# Designing a minibinder for a weevil pheromone binding protein

The target is pheromone binding protein 3 from the weevil subfamily Dryophthorinae, or possibly one domain of it. The site is mostly helical, with a hydrophobic patch bordered by acidic residues.

Target sequence: MKNSLIGAFVLCTWLLDYVQLAPPPTFQLPSEEERNRIALKCIDEVMIEKNIIEEVLKTQVLPHDDQKYKKFLECSYRKQGFLSLDGSRMLYDNLFLFLSEFYEIEDLDALQHCKFIKSKDAGDLCFQNLSCILDALRTVETLNGEDENNVQ

Starting binder, 73 residues: MPFSEEEIEEILSNFPPSFFILFPDAAAAAAADDDDDDDGGLTEAERRRRRRRRLRRYARRMMLRNLLGLRSQ

The two are predicted to dock like this:
Amino acid sequence: MKNSLIGAFVLCTWLLDYVQLAPPPTFQLPSEEERNRIALKCIDEVMIEKNIIEEVLKTQVLPHDDQKYKKFLECSYRKQGFLSLDGSRMLYDNLFLFLSEFYEIEDLDALQHCKFIKSKDAGDLCFQNLSCILDALRTVETLNGEDENNVQ
Amino acid sequence: MPFSEEEIEEILSNFPPSFFILFPDAAAAAAADDDDDDDGGLTEAERRRRRRRRLRRYARRMMLRNLLGLRSQ
């Protein structure tokens, strides 16, 4: 085997990584004030009743088959940087940065399967993703014996 | 009464520091939401499990409120 060929390949991959470190703006989470402005703007754009969202916050249950709610999620996720601008894919690095403010790595690991959700509709994609996250978090909350056995 | 040093260490080890910066009274809020269903004689391990569950439930409520962005009015 020729060491010069392997060395050139490794050097090329390092150089490609080095060049791609040119600094794009780093994503930063919206502030609480900005998230509130986004919510109010999306409520207005979608013309969804504010009480529908308030009920979700109270009950932690997402409204099934509500197209306005799906459009609200799409608008909100796009403006917060969790959905690509064309609505074609979730930006999971950004979404999980947000989630990491509330959860440690063990809880975040329980959410990884939600990254495989696919949908052709951006609102439905956001809805299924949020539903998956909430269901997984409720499951983590109820695993008393396994949490005790697996933690420390 | 404030939490013991051991309780504080457990709480801090199960949640990221940013959670407590965002919600400085989370432990007190979770304790205030505690059911007054005192079975009496709960072991320390059982009390830790119940407290962890309450805090995780609180974190989920706060996460969803922050995600959807609508202020409580």

The binder's fourth helix lays Met63, Leu64 and Leu67 into the patch around target Phe98, Leu130 and Leu134, while its arginines face the acidic rim near target Asp107 and Glu141. Binder residues 16 to 23 lie against target Glu101 to Glu104.

All structures here are predictions, and every binding outcome is calculated from their interfaces rather than measured. Each variant mutates the current lead, initially the starting binder, and is compared with it.

## The end of the fourth helix

The first variant combines Ala45 to Asn, Arg61 to Ser, Leu67 to Trp and Gly69 to Tyr, and is predicted to bind far more weakly. It cannot be placed reliably, so only the old contacts offer clues. Leu67 sits among target Tyr77, Phe82, Phe98 and Leu130, where tryptophan may be too bulky, and tyrosine could disturb the loop where Gly69's backbone bonds to target Asn36.

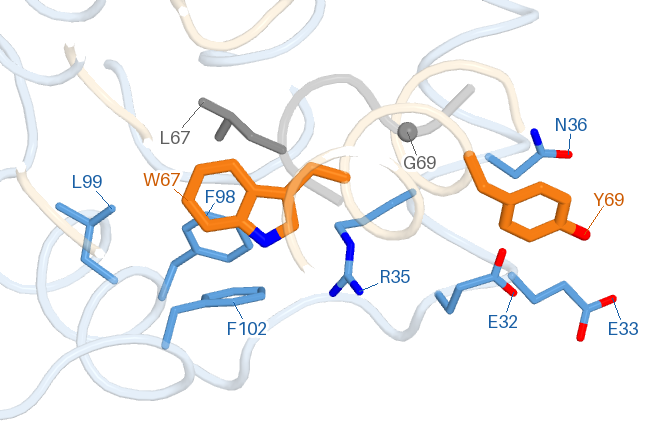
Leu67 to Trp and Gly69 to Tyr, laid onto the earlier pose near target Arg35, Asn36 and Phe98, with old side chains gray, new ones orange and target residues blue. These views use one predicted model apiece and draw its polar contacts as dashes; the text goes by what most predictions agree on, which may be fewer bonds.

With Leu22 to Arg, Arg61 to Asn, Leu64 to Pro and Arg71 to Glu, predicted binding is much weaker, again without a trustworthy placement. Proline is the likeliest culprit: it disrupts helices, and it replaces a leucine that touches target Leu57, Gln60, Leu130 and Leu134.

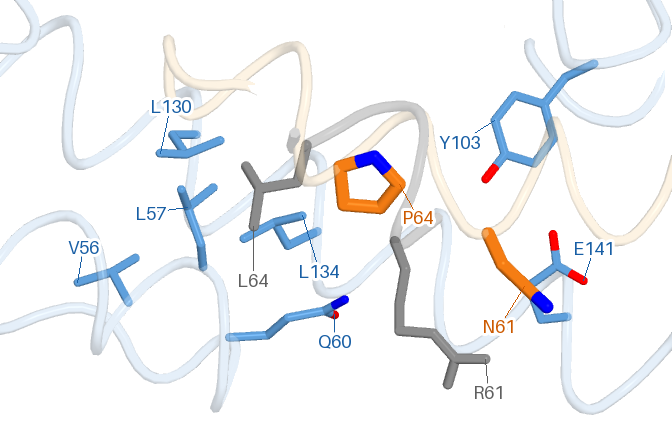
Leu64 to Pro and Arg61 to Asn, with target Leu57, Gln60, Leu130 and Leu134.

## The rim and the hydrophobic patch

Phe15 to Leu with Arg49 to Glu leaves predicted binding essentially unchanged. Both old side chains only graze the target. Leu15 makes no lasting contact, while Glu49 meets target Asn144 and hydrogen-bonds to the backbone of Gly145. Binder Phe19 loses its backbone bond to target Glu101, with no evident net cost.

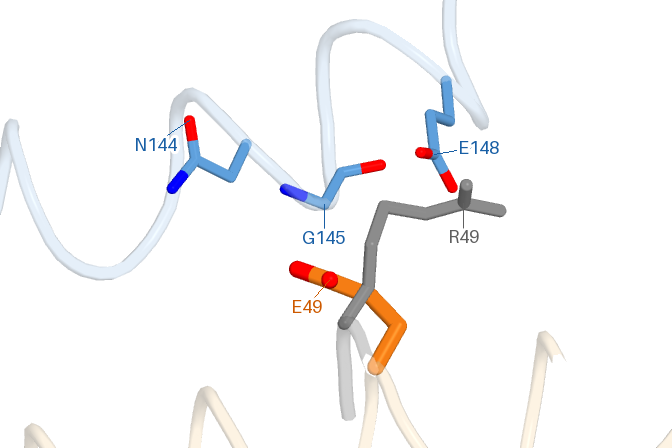
Arg49 to Glu, with target Asn144, Gly145 and Glu148.

The pairing of Arg65 to Gln and Leu67 to Met is predicted to bind about as tightly as the current lead. Gln65 largely withdraws from target Leu57. Met67 gives up target Phe82 but keeps Tyr77, Phe98, Leu130 and the backbone bond to Gln80, suggesting that a flexible hydrophobe of similar size fits this pocket.

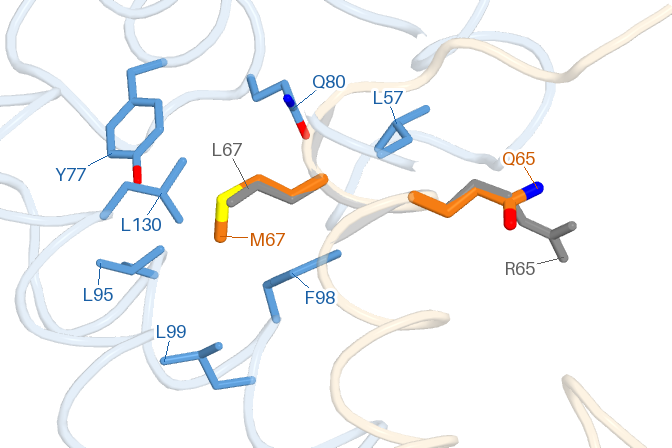
Leu67 to Met and Arg65 to Gln, with target Leu57, Tyr77, Phe98 and Leu130.

Arg52 to Glu and Asn66 to Ser also make little difference to predicted binding. Position 52 loses only a marginal contact with target Asp147. Ser66 still hydrogen-bonds to target Arg35 and touches Phe98, but loses Phe102 and the backbone bond to Arg35, so asparagine seems to offer little that is essential.

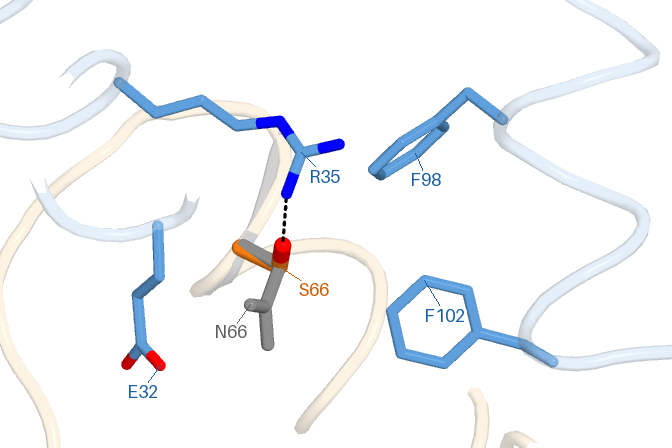
Asn66 to Ser, with target Arg35, Phe98 and Phe102.

Asn14 to Lys with Arg56 to Tyr is predicted to bind more tightly, and becomes the current lead. Arg56 formed salt bridges with target Asp107 and Asp147. Tyrosine trades these for a hydrogen bond to Asp107 and spreads from Val140 onto Glu141 and Asn144. Binder Lys14 and Arg52 also gain hydrogen bonds to target Asn144. A broad ring with a polar tip may suit this rim better than charge pairing, though the two mutations cannot be separated.

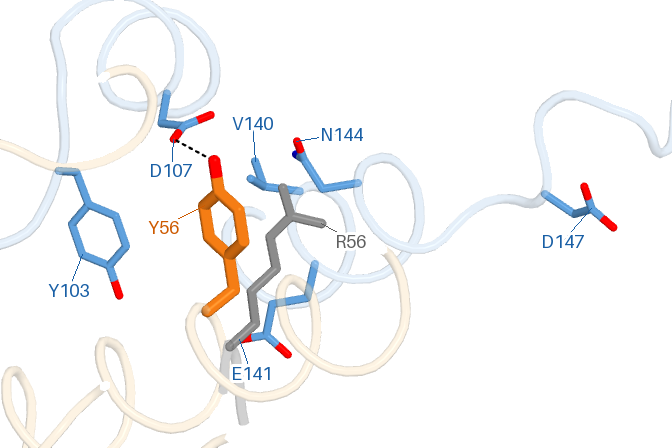
Arg56 to Tyr, with target Asp107, Val140, Glu141, Asn144 and Asp147.

After Arg60 to Leu and Arg65 to Met, predicted binding holds level. Leu60 keeps the contacts with target Leu134 and Leu137, while losing the hydrogen bond to Gln60, the salt bridge to Glu141 and an unfavorable approach to Arg138. These changes may cancel, especially as binder Arg53 takes over the salt bridge. Met65 rests against target Leu57 as arginine did.

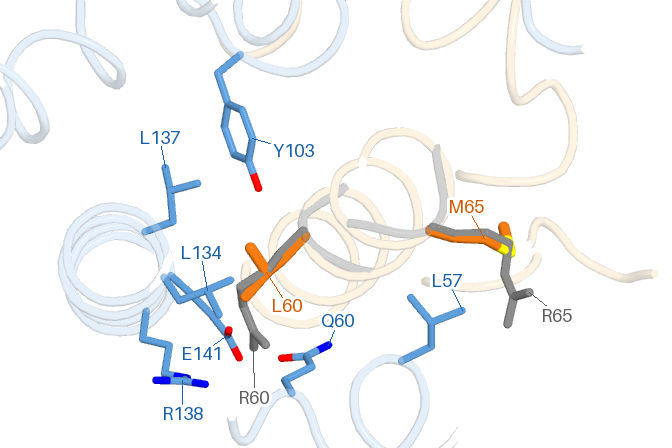
Arg60 to Leu and Arg65 to Met, with target Leu57, Gln60, Leu134, Leu137 and Glu141.

## Around target Arg35 and Asn36

Leu12 to Lys and Arg71 to Pro produce no real shift in predicted binding. Position 12 stays clear of the target. Pro71 retains contact with target Asn36 but lacks arginine's salt bridge to Glu32, which therefore looks dispensable.

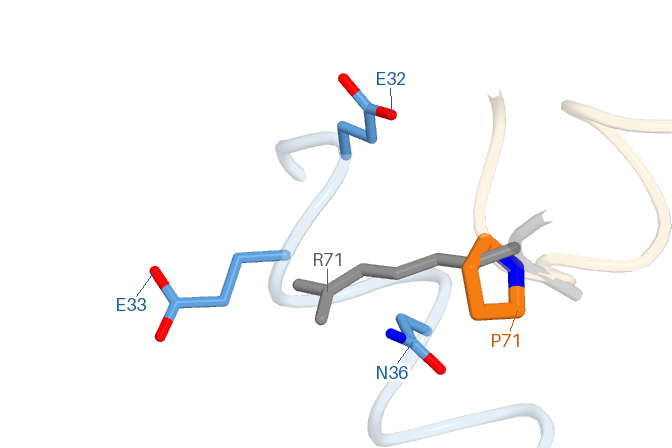
Arg71 to Pro, with target Glu32, Glu33 and Asn36.

Tighter binding is predicted for Leu12 to Arg, Asp35 to Glu, Arg65 to Lys and Asn66 to Phe, and all four carry forward into the current lead. Binder positions 12 and 35 make no lasting contact, and Lys65 only brushes target Leu57. Phe66 replaces a side-chain hydrogen bond to target Arg35 with packing against it, keeping the backbone bond and the contacts with Phe98 and Phe102. A ring among aromatics and an arginine is a plausible source of the gain, although it is not tested alone and binder Tyr56 also gains a hydrogen bond to target Asn144.

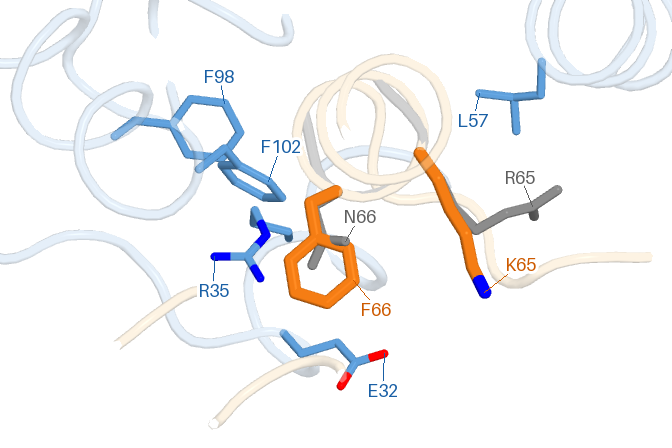
Asn66 to Phe and Arg65 to Lys, with target Arg35, Leu57, Phe98 and Phe102.

## The binder's loops and second helix

The variant with Pro16 to Lys, Arg48 to Glu, Arg57 to Gln and Leu70 to Val is predicted to bind far more weakly. Pro16 lay against target Phe102, Tyr103 and Glu104, whereas lysine moves to Ser100, and binder Ser18 and Phe19 lose their hydrogen bonds to the target's Glu101 backbone. The shorter Val70 keeps target Ile53 but loses Ile43 and Lys50. Either loop change could be responsible; Glu48 stays off the target and Gln57 actually gains contact with target Glu141.

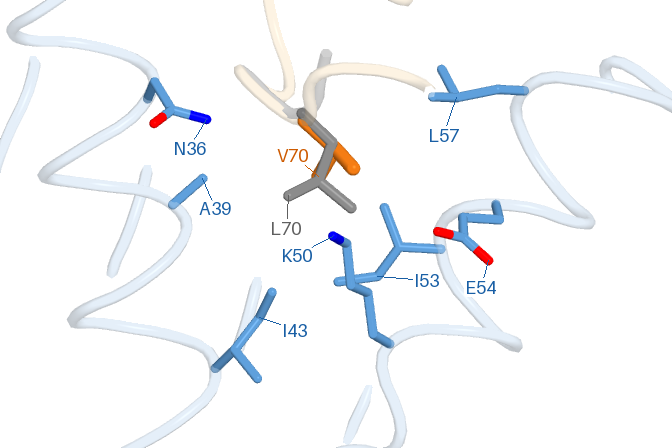
Leu70 to Val, with target Ile43, Lys50 and Ile53.

Pro16 to Trp, Ala59 to Val, Arg61 to Leu and Leu70 to Lys likewise weaken predicted binding sharply. Trp16 reaches toward target Glu32 and Arg35, and binder Ser18 and Phe19 again lose their bonds to target Glu101, suggesting that proline holds this segment in register. Val59 adds contact with target Phe102, but Leu61 loses the bond to target Lys58's backbone, and Lys70 abandons leucine's packing for a backbone bond to target Asn36.

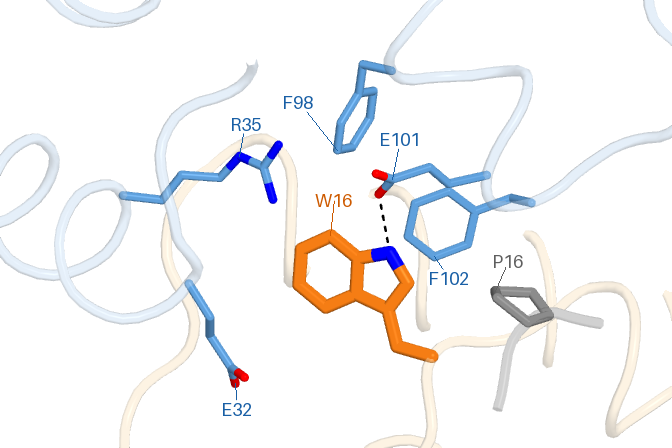
Pro16 to Trp, with the old binder laid onto the new pose, near target Glu32, Arg35, Glu101 and Phe102.

With Glu10 to Asp and Phe19 to Leu, the binder is predicted to bind more weakly. The contacts do not explain this: Asp10 remains near the like charge of target Glu148, and Leu19 keeps both Glu101 and Phe102 as partners. Leucine may simply cover Phe102 less well than a ring does.

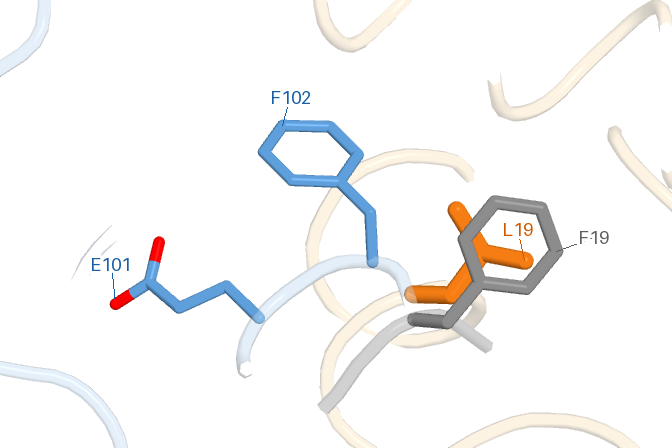
Phe19 to Leu, with target Glu101 and Phe102.

## Along the fourth helix

Predicted binding weakens with Arg53 to Gln, Tyr56 to His, Phe66 to Ile and Arg71 to Leu. Gln53 gains a bond to the backbone of target Glu141, but the smaller His56, though bonded to Asp107, loses Val140 and Asn144. Ile66 keeps phenylalanine's neighbors without the backbone bond to target Arg35, and Leu71 leaves target Asn36. Reduced coverage at 56 and 66 is a reasonable, unproven explanation.

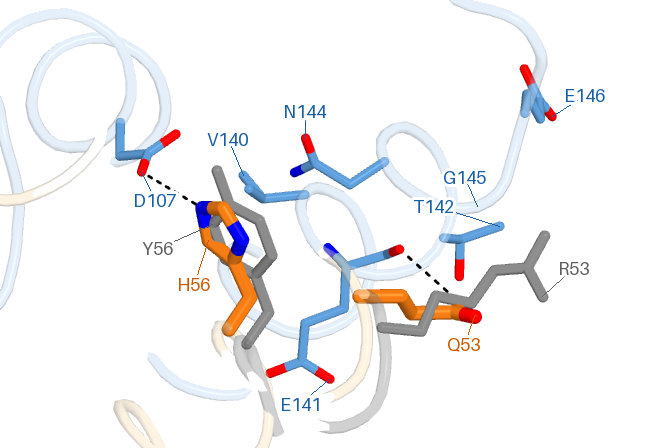
Tyr56 to His and Arg53 to Gln, with target Asp107, Val140, Glu141 and Asn144.

Lys14 to Ser with Tyr56 to Arg is predicted to bind much more weakly. Position 14 only skims the target with either side chain. Arg56 regains its salt bridge to target Asp107 and touches Val140 and Glu141, but loses both packing and hydrogen bonding at Asn144. This strengthens the case for tyrosine, though position 14 again changes alongside it.

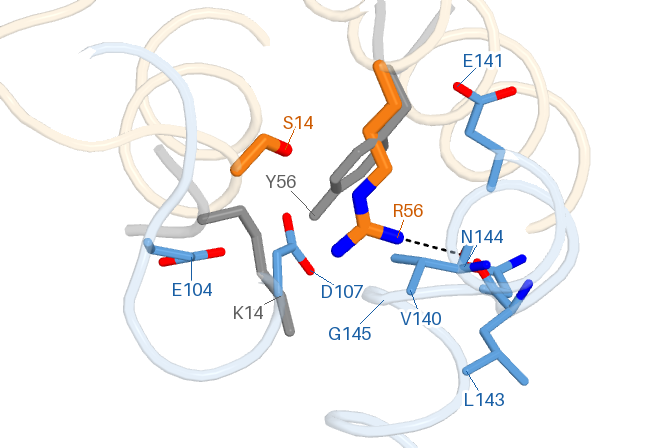
Tyr56 to Arg and Lys14 to Ser, with target Glu104, Asp107, Val140 and Asn144.

## The edges of the interface

For Asp33 to Pro with Leu70 to Phe, the prediction is about the same binding. Binder position 33 stays off the target. Phe70 keeps target Lys50 and Ile53 and exchanges Ile43 for Glu54 and Leu57, so this surface appears to accept either large hydrophobe.

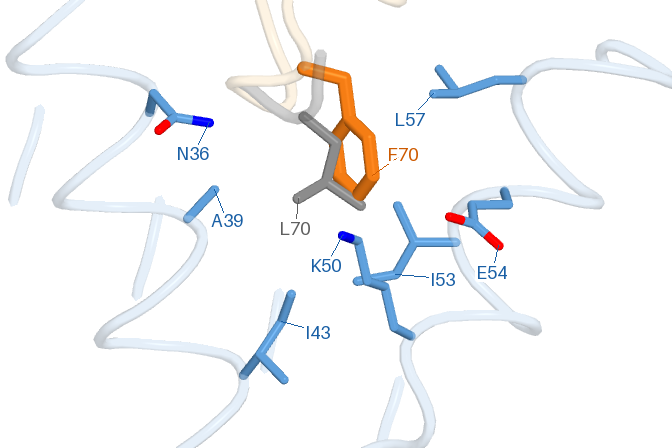
Leu70 to Phe, with target Ile43, Lys50, Ile53, Glu54 and Leu57.

Pro16 to Arg, Arg48 to Tyr, Arg49 to Met and Lys65 to Arg together give weaker predicted binding. Arg16 bonds to the backbone of target Ser100 but leaves Phe102, and binder Phe19's backbone bond to target Glu101 disappears, again hinting at a displaced segment. Tyr48 makes no lasting contact, Met49 loses target Glu146, and Arg65 recovers target Leu57.

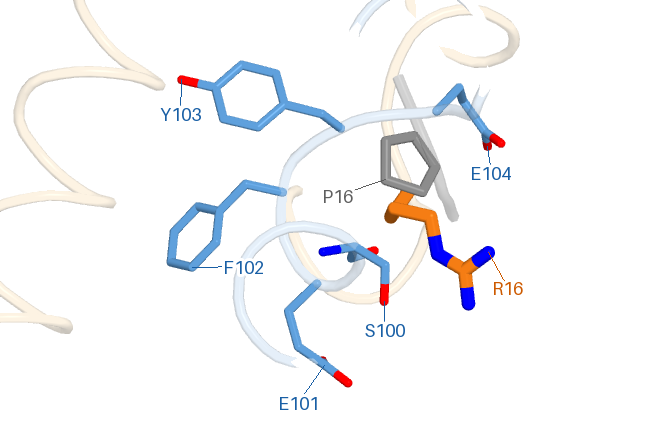
Pro16 to Arg, with target Ser100, Glu101, Phe102, Tyr103 and Glu104.

Phe23 to Tyr with Arg61 to Lys is predicted to bind more weakly too. Tyr23 still touches target Phe102. Lys61 stays against target Gln60 but loses the hydrogen bond to Lys58's backbone, so arginine's reach may matter beyond its charge, although a cost from the tyrosine hydroxyl cannot be excluded.

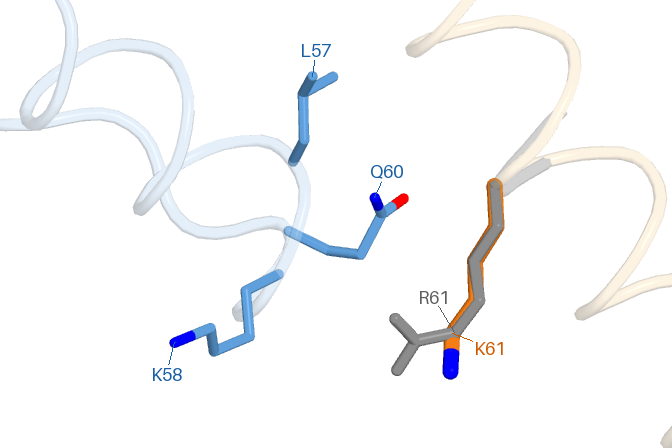
Arg61 to Lys, with target Leu57, Lys58 and Gln60.

## What the target wants

The best design overall carries Leu12 to Arg, Asn14 to Lys, Asp35 to Glu, Arg56 to Tyr, Arg65 to Lys and Asn66 to Phe. It is predicted to bind more tightly than the starting binder, through a confidently modelled interface.

Final sequence: MPFSEEEIEEIRSKFPPSFFILFPDAAAAAAADDEDDDDGGLTEAERRRRRRRRLYRYARRMMLKFLLGLRSQ

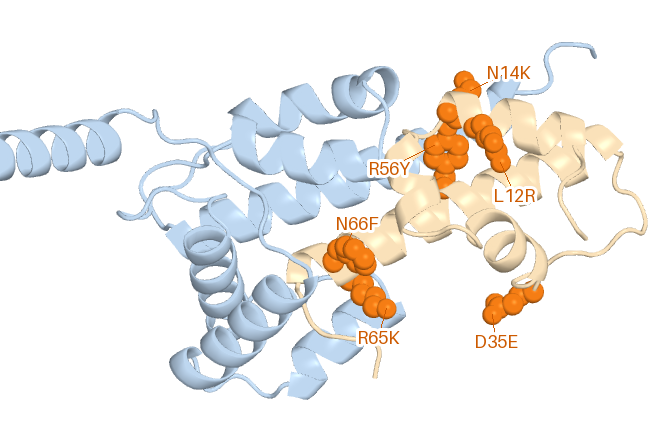
The final complex, with the target pale blue, the binder pale orange and side chains that differ from the start as orange spheres.

The predictions favor an unbroken helix presenting medium-sized hydrophobes at binder positions 63, 64, 67 and 68, with methionine tolerated at 67. They favor aromatics on either side: Tyr56 across target Val140, Glu141 and Asn144, and Phe66 among target Arg35, Phe98 and Phe102. At the edges, they favor keeping binder Pro16, Phe19 and Phe23 against target Phe102, Arg61 near the target's Lys58 backbone, and leucine or phenylalanine at 70. Salt bridges from binder positions 56, 60 and 71 appear replaceable.

Since every variant changes several residues, these preferences remain inferences. On that basis, the predictions argue against proline at 64, tryptophan at 67, a small or charged side chain at 70, and replacing Pro16 or Tyr56.